# Side-chain swaps in a minibinder for Ordospora RNase P/RNase MRP subunit p30

The target was the putative p30 subunit of RNase P/RNase MRP from Ordospora, and the sequence used may represent one domain of the protein.

Target sequence: MYFDVNVDGRYPIDEANALLENECDGMCFNNTVDARDVMQMKQHDLLVLEGKQVFRRVEIRYSRVDELPSMEVVEAIRRTMKCIVAVLMNESRDFEAIMRIEPDIIAFDFSKRICFPDKMVEEAAKKNIFFELRIAEGLYMKKEKTIWMRNIRKLLAITKGVNVIVSSGAACNTEVKRPFEFVSVLQGVGVDESCARRVLMNSARMLRSCKYLICGETRMR

The site comprised the target's helical residues Val38, Met39, Glu72, Val73, Ala76, Ile77, Arg79, Thr80 and Met81, with Met41, Lys42, Gln43, Ser70 and Lys82 in loops. A 92-residue minibinder faced it with its third strand and first helix.

Starting binder: SKKKAKFIVTKNKDGSKTLNLTVEDENGEITPFRLTYKNKKQMELTLRIVNFILSNFMADPGIPVEVIIESEDPEMGRRLREVFDEVDRARQ

Co-folded model of the target and the binder:
Amino acid sequence: MYFDVNVDGRYPIDEANALLENECDGMCFNNTVDARDVMQMKQHDLLVLEGKQVFRRVEIRYSRVDELPSMEVVEAIRRTMKCIVAVLMNESRDFEAIMRIEPDIIAFDFSKRICFPDKMVEEAAKKNIFFELRIAEGLYMKKEKTIWMRNIRKLLAITKGVNVIVSSGAACNTEVKRPFEFVSVLQGVGVDESCARRVLMNSARMLRSCKYLICGETRMR
Amino acid sequence: SKKKAKFIVTKNKDGSKTLNLTVEDENGEITPFRLTYKNKKQMELTLRIVNFILSNFMADPGIPVEVIIESEDPEMGRRLREVFDEVDRARQ
């Protein structure tokens, strides 16, 4: 039912119990890659977690928007790595360039003000592209927390939670989050419970739509 | 116990060409790729993508890979063989 779509691929195996106990049905292990290096990537091994469905995720980061790979390269990554593909957007003006390469996920740095134009949100929904909320990110912010909360409220107001997902970004046991913690954080930001629960359920819907995604234990339907 | 890679290059009516690449792992699971190119620059990009795919597919030097190349574009057929041979040598 709920999948944590962003657990750090370097997550230490000796802290695996936190992932086994996170009350999620599964997770995606993320490797971050610079856009200039995407054709040098190697498929990463998946941590085997009994009773959990585990998947691969690649997050592409870039310095300049013209470094982004073509849509053909993104598709080759999906098929070769058996993964979902995310892009971390540097700034709002890059939306159109990122939409053209059709990642599965667009991630953000919510410490900065983000603009969500209606046309871009509508296009993302049509292309089945999901916006990622890295919820734990803002829990420890001080002066950026107001901007972080504003970005979440703006995104959810315009999307109505339709193509939005939440993730932990966990790299160690203390960063692992359970589904009720994500609901609580969203409610604390001012998001109603029904929208927050829709966002939680979107992770499974997204993963089922990914044709070449292969589970380390079982196949997604 | 053997992996297979099959390259089929066909000419399209509009003058572009399509590479259909299928890779089959040692368990018999097939992954298809379809790549279209219409000029030399796109051919070079396609060959870089093929290098990326094969470098990952053929990473284990202990598993032999059977290759079949059938190309209506003779230059592309030669270039595909060169990429395969380069990756095969590098994985040793």
């Amino acid at each position: 039912m709920y999948f944590d779509v962003n657990v750090d691929g370097r997550y230490p195996i000796d802290e695996a119990n936190a992932l086994l106990e996170n009350e999620c049905d599964g997770m995606c292990f993320n490797n971050t890659v610079d856009a200039r290096d995407v054709m040098q990537m190697k498929q990463h091994d998946l941590l085997v977690l009994e009773g959990k469905q585990v998947f691969r995720r690649v997050e592409i980061r870039y310095s300049r928007v013209d470094e982004l790979p073509s849509m053909e390269v993104v598709e080759a990554i999906r098929r070769t790595m058996k993964c979902i593909v995310a892009v971390l957007m540097n700034e709002s003006r890059d939306f159109e360039a990122i939409m053209r390469i059709e990642p599965d996920i667009i991630a953000f740095d919510f410490s900065k003000r983000i603009c969500f134009p209606d046309k871009m949100v509508e296009e993302a929904a049509k292309k089945n592209i999901f916006f990622e909320l890295r919820i734990a990110e803002g829990l420890y912010m001080k002066k950026e927390k107001t901007i972080w909360m504003r970005n979440i409220r703006k995104l959810l107001a315009i999307t109505k939670g339709v193509n939005v997902i939440v993730s932990s970004g966990a790299a160690c046991n203390t960063e692992v989050k359970r589904p009720f913690e994500f609901v609580s954080v969203l409610q604390g930001v001012g998001v109603d419970e029904s929208c927050a629960r829709r966002v939680l359920m979107n992770s499974a819907r997204m993963l089922r739509s990914c044709k070449y995604l292969i589970c380390g234990e079982t196949r997604m339907r | 116990s053997k992996k297979k890679a099959k390259f089929i290059v066909t000419k399209n009516k509009d003058g572009s060409k399509t590479l259909n690449l299928t890779v089959e792992d040692e368990n018999g699971e097939i992954t298809p790729f379809r790549l279209t190119y219409k000029n030399k620059k796109q051919m070079e990009l396609t060959l870089r993508i093929v290098n990326f795919i094969l470098s990952n597919f053929m990473a284990d030097p202990g598993i032999p890979v059977e290759v079949i190349i059938e190309s209506e574009d003779p230059e592309m057929g030669r270039r595909l063989r060169e990429v395969f041979d380069e990756v095969d040598r590098a994985r040793q």

All structures and binding effects described here were computed, and none was measured. Each trial applied one or more swaps to the parent, meaning the best design up to that point, and was compared with it.

## The third strand and the end of the helical face

Trial 1 was p.Thr31Ala/p.Phe33Tyr. Both binder residues had rested against target Arg79, and Thr31 had also hydrogen-bonded to target Lys82. Introduced into the starting design, the pair produced a predicted gain in binding and was carried forward. The pose shifted, and Ala31 made no lasting contact, while Tyr33 stayed against Arg79 and added a hydrogen bond to target Thr80. The new hydroxyl may have outweighed the lost threonine contacts, although neither swap was tested alone.

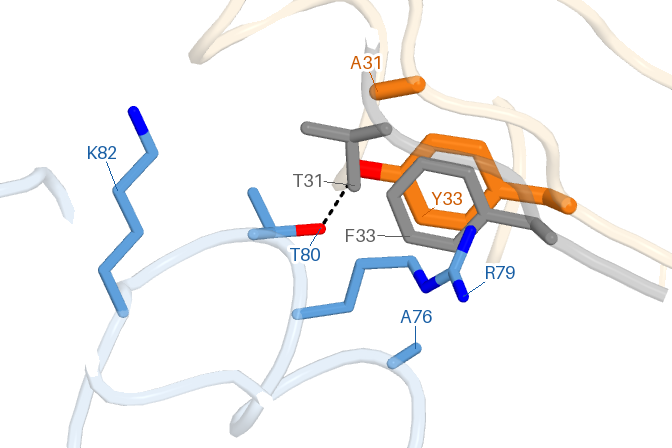
The p.Thr31Ala/p.Phe33Tyr swaps beside target Ala76, Arg79, Thr80 and Lys82, with old side chains in gray, new ones in orange and target residues in blue. These views use one predicted model apiece and draw its polar contacts as dashes; the discussion ignores those that don't recur across predictions.

Trial 2, p.Ser55Asn, changed a helix residue that had grazed target Lys42. When this swap was put into the binder, predicted affinity rose, and the variant became the parent. Asn55 itself had no consistent target contact, but binder Ile49 gained one with target Glu72. The benefit may have been indirect, since the contacts at position 55 did not explain it.

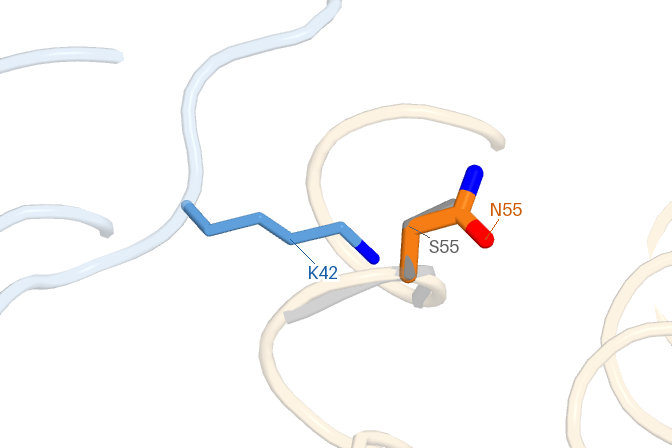
The p.Ser55Asn swap near target Lys42.

Trial 3 was p.Ile53Asn/p.Asn55Phe. Binder Ile53 had lightly touched target Thr80, whereas Asn55 had no regular partner. Once both swaps were made, the binder was predicted to grip far more loosely, and the parent was kept. No reliable pose emerged. Losing a nonpolar helix residue or adding a bulky ring at the rim could each have been responsible.

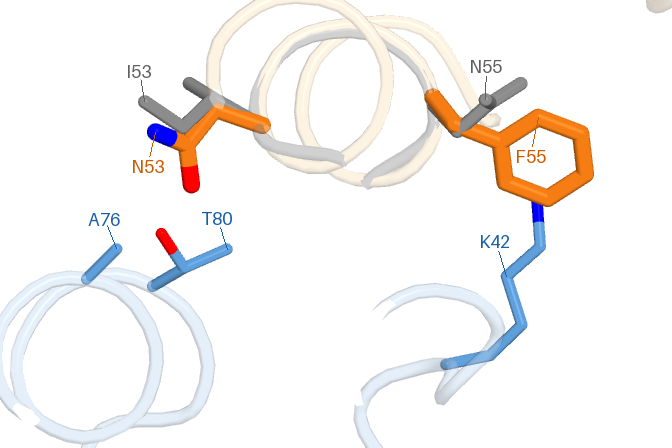
The p.Ile53Asn/p.Asn55Phe variant laid onto the parent's pose, with target Lys42, Ala76 and Thr80.

Trial 4 was p.Glu29Gln/p.Tyr33Met. Binder Glu29 had made no persistent contact, while Tyr33 had engaged target Arg79 and Thr80. Introduced into the parent, the pair produced a predicted loss in binding and was dropped. Gln29 remained unengaged, and Met33 lay against target Glu75, Ala76 and Arg79 without the hydrogen bond to Thr80. Binder Leu35 also reached target Glu72, and binder Phe52 reached Ala76. This wider contact perhaps failed to replace the ring and its hydroxyl, though a contribution from Gln29 could not be excluded.

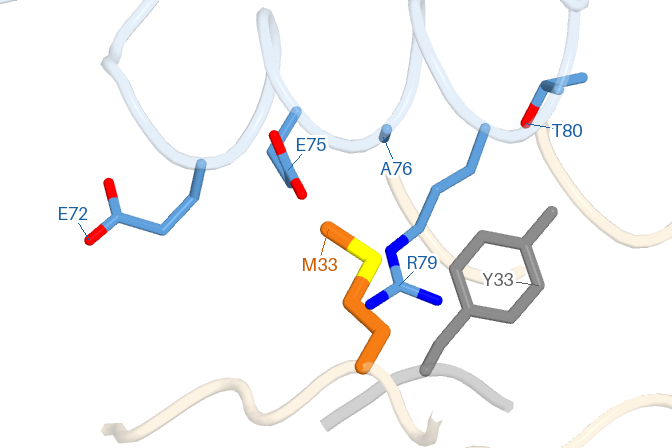
The p.Tyr33Met swap among target Glu72, Glu75, Ala76, Arg79 and Thr80.

Trial 5, p.Ala31Thr/p.Val67Ala, restored the original threonine and shortened a residue in the fourth strand. Neither outgoing residue had held a steady contact with the target. With these swaps in the binder, predicted affinity rose, and both were retained. Thr31 again leaned on target Arg79 and hydrogen-bonded to Lys82, and binder Ile49 gained target Met39. Ala67 made no regular contact. The recovered threonine contacts offered a plausible explanation, but an indirect effect of Ala67 remained possible.

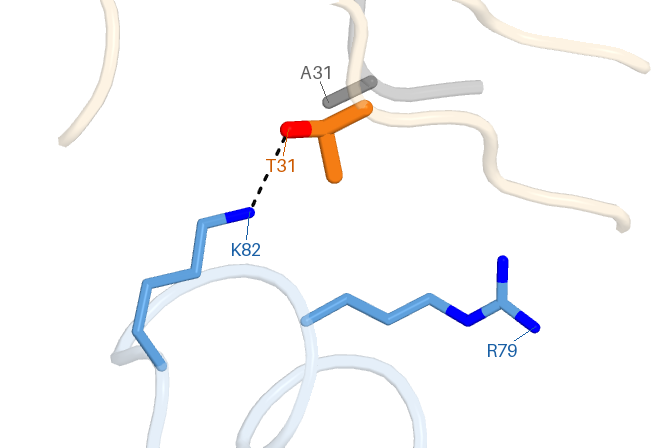
The p.Ala31Thr swap beside target Arg79 and Lys82.

## The helix against the nonpolar patch

Trial 6, p.Phe52Leu, altered a binder ring that had nestled among target Met39, Met41, Ala76, Ile77, Thr80 and Met81. Once the swap was made, the modelled grip was far looser, and the parent stood. The variant could not be placed with confidence. Leucine is hydrophobic but smaller and branched, so it probably could not fill the space occupied by the flat ring.

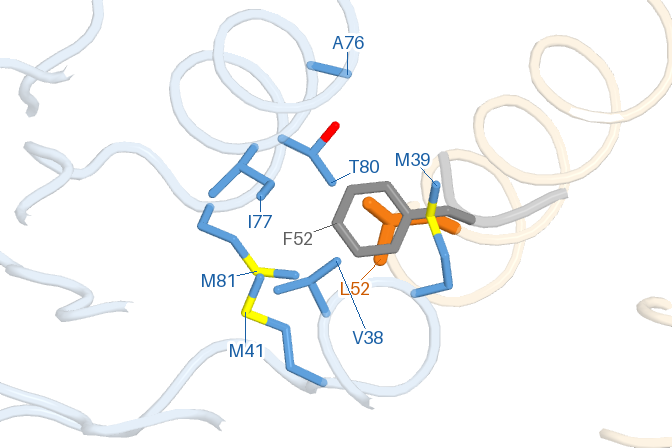
The p.Phe52Leu swap amid target Val38, Met39, Met41, Ala76, Ile77, Thr80 and Met81.

Trial 7 was p.Phe52Leu/p.Asn56Val, again replacing that ring. Binder Asn56 had hydrogen-bonded to the backbone of target Met41 and Gln43 while resting on Thr80. Introduced into the parent, the pair produced a large predicted loss in binding and was rejected. No dependable pose was found. Valine cannot form side-chain hydrogen bonds, but Leu52 alone had already caused a large loss, so the cost of Val56 could not be judged.

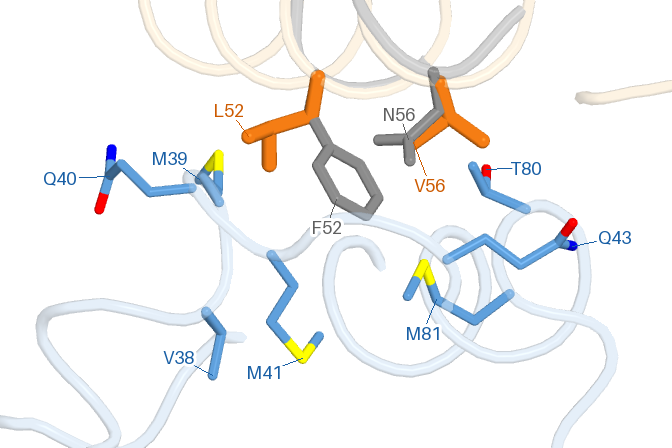
The p.Phe52Leu/p.Asn56Val variant laid onto the parent's pose, near target Met39, Met41, Gln43, Thr80 and Met81.

Trial 8 was p.Leu35Asp/p.Asn56Ile. Binder Leu35 had brushed target Glu72, and Asn56 had bonded to the target's loop backbone. When these swaps were put in, predicted affinity fell sharply, and neither was kept. The pose was uncertain. Ile56 would have left backbone groups without their hydrogen-bond partner, and Asp35 would have brought a negative charge near Glu72. Either could have accounted for the loss.

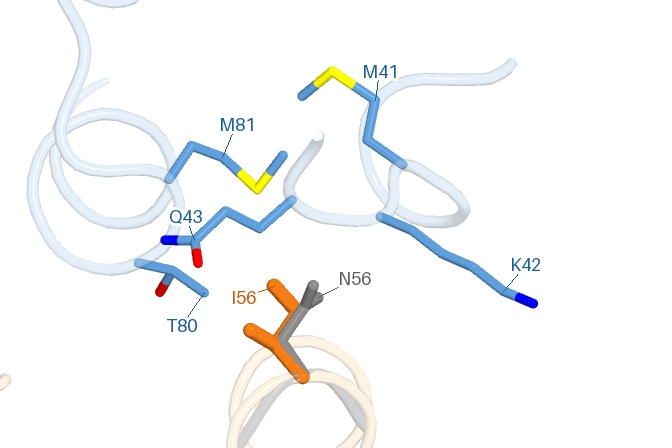
The p.Asn56Ile swap laid onto the parent's pose, with target Met41, Lys42, Gln43, Thr80 and Met81.

Trial 9, p.Ile49His, replaced a binder side chain that had sat against target Met39, Glu72 and Val73. With the swap made, the binder was predicted to hold the target far more loosely, and the parent was retained. No trustworthy pose resulted. A polar, planar imidazole probably suited the methionine and valine surface much less well than a branched aliphatic group.

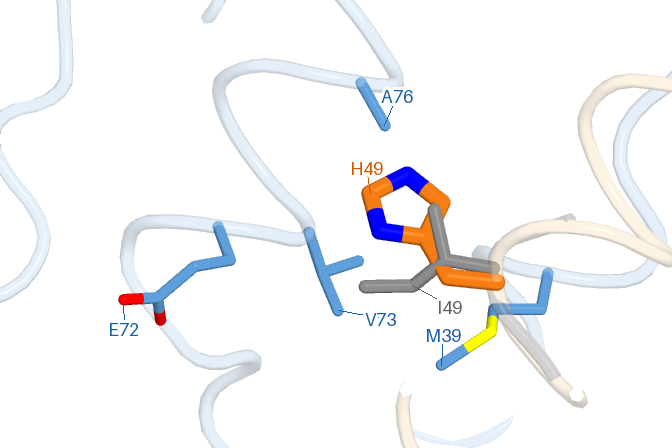
The p.Ile49His variant laid onto the parent's pose, with target Met39, Glu72, Val73 and Ala76.

Trial 10 was p.Arg48Asp, at a binder position that had lain against target Met39. Introduced into the parent, it produced a predicted loss in binding and was discarded. Asp48 only skimmed Met39. Arginine's long aliphatic stem probably supplied packing that the short aspartate could not, although the reversed charge may also have mattered.

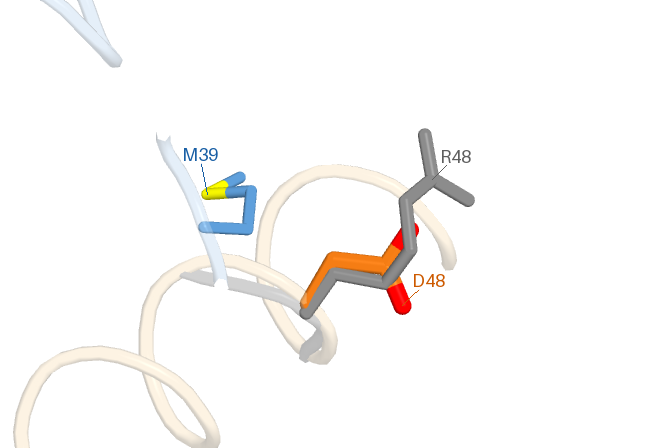
The p.Arg48Asp swap beside target Met39.

## The aromatic positions and their surroundings

Trial 11 was p.Tyr33Asp/p.Phe52Tyr. Binder Tyr33 had contacted target Arg79 and Thr80, and Phe52 had occupied the methionine-rich patch. When the pair was put into the binder, computed affinity dropped steeply, and the parent was unchanged. No convincing pose was obtained. Asp33 removed an aromatic surface, while Tyr52 would have pushed a hydroxyl into largely nonpolar surroundings. Their effects could not be separated.

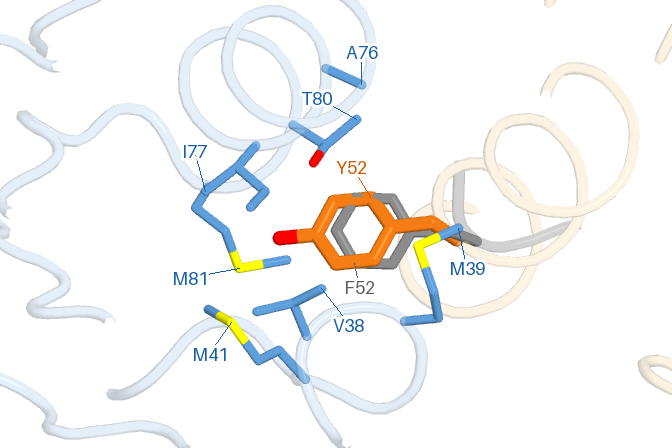
The p.Phe52Tyr swap amid target Val38, Met39, Met41, Ala76, Ile77, Thr80 and Met81.

Trial 12, p.Tyr33Glu/p.Leu45Met, changed the same tyrosine together with binder Leu45, which had made glancing contact with target Met39, Ser70 and Val73. Once these swaps were made, the predicted grip was much looser, and they were set aside. Glu33 lay along target Arg79 and formed a salt bridge with it but lacked the bond to Thr80, and Met45 just reached Met39 and Val73. Binder Thr31 lost both its contacts, and binder Arg48 lost its packing against Met39. The salt bridge apparently could not offset these losses, whichever swap caused them.

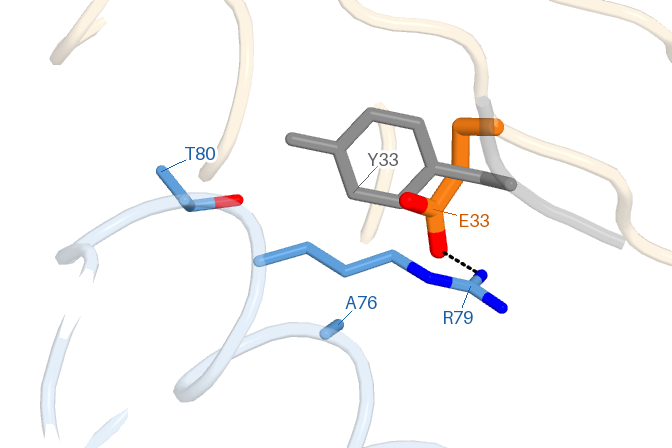
The p.Tyr33Glu swap beside target Ala76, Arg79 and Thr80.

Trial 13 was p.Leu45Arg, at the same lightly engaged binder position. Introduced into the parent, it produced a large predicted loss in binding and was not adopted. The variant had no well-defined pose. Leucine's faint contacts did not by themselves explain so large an effect, but a long, charged side chain may have been hard to accommodate near target Met39 and Val73.

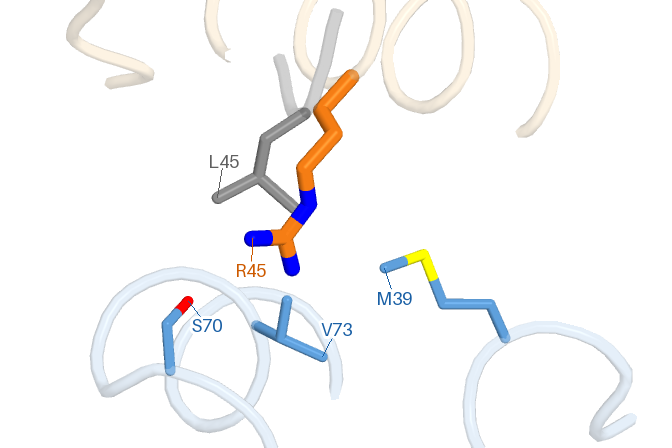
The p.Leu45Arg variant laid onto the parent's pose, with target Met39, Ser70 and Val73.

Trial 14 was p.Thr36Ile/p.Ile49Leu. Binder Thr36 had no stable target contact, whereas Ile49 had met target Met39, Glu72 and Val73. With the pair in the binder, predicted affinity fell, and the parent was kept. Ile36 remained unengaged, and Leu49 kept Met39 and Val73 but exchanged Glu72 for Ala76. The milder loss than with histidine suggested that both nonpolar character and shape mattered at position 49, although Ile36 may have contributed.

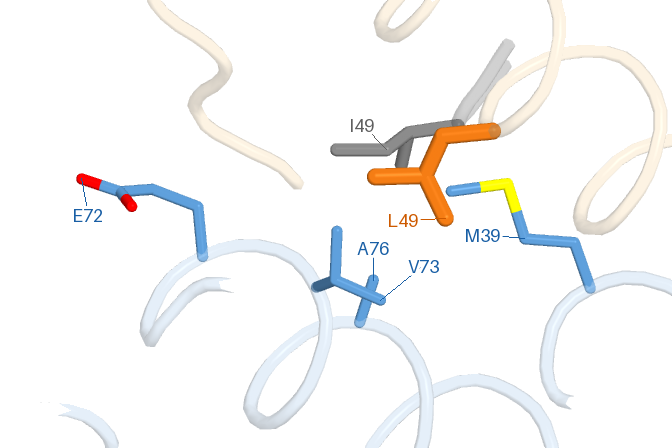
The p.Ile49Leu swap among target Met39, Glu72, Val73 and Ala76.

Trial 15 was p.Pro32Glu/p.Ile53Gln. Binder Pro32 had formed a backbone hydrogen bond with target Arg79, and Ile53 had lain at the edge of Thr80. Once both swaps were made, the binder was predicted to grip far more loosely, and the parent stood. No credible pose was found. Proline may have held the strand in a suitable shape. Alternatively, position 53 may have needed a nonpolar residue, as trial 3 also suggested, but neither trial isolated it.

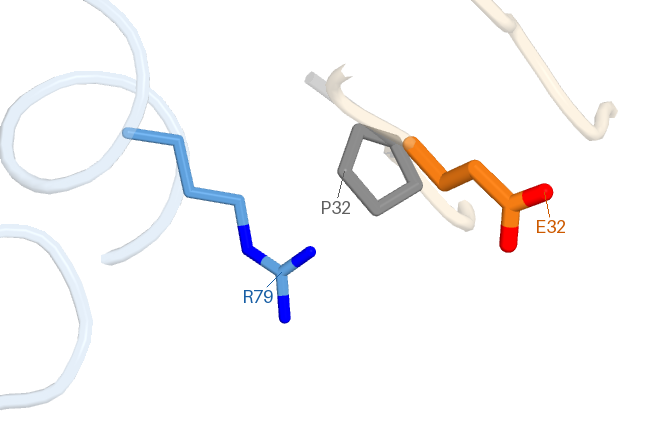
The p.Pro32Glu swap laid onto the parent's pose, beside target Arg79.

## The whole interface

The best design came from trial 5 and differed from the start by p.Phe33Tyr/p.Ser55Asn/p.Val67Ala. It was predicted to bind far better than the starting design, and its interface was modelled with confidence.

Final binder: SKKKAKFIVTKNKDGSKTLNLTVEDENGEITPYRLTYKNKKQMELTLRIVNFILNNFMADPGIPVEAIIESEDPEMGRRLREVFDEVDRARQ

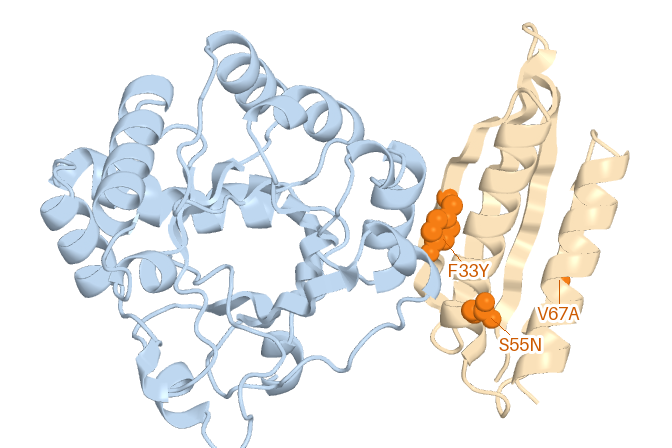
The final complex, with the target in pale blue, the binder in pale orange and side chains differing from the start as orange spheres.

On the binder's helix, the predictions favored phenylalanine at 52 to fill the patch around target Met39, Met41, Ile77 and Met81. Beside it they favored a branched aliphatic Ile49 against Met39 and Val73, and a long Arg48 over Met39. The preferred designs also kept Asn56, whose amide could bond to the backbone of target Met41 and Gln43. On the strand, they favored Thr31, Pro32 and Tyr33 around target Arg79, with the two hydroxyl-bearing residues bonding to Lys82 and Thr80. Asn55 was favored over serine and Ala67 was carried along, both without steady target contact.

Single swaps argued against leucine at 52, histidine at 49, aspartate at 48 and arginine at 45. With less certainty, paired swaps argued against tyrosine at 52, acidic or nonaromatic residues at 33, polar residues at 53, aliphatic residues at 56 and replacing Pro32. Overall, the predictions favored a closely fitted nonpolar center bordered by hydrogen bonds.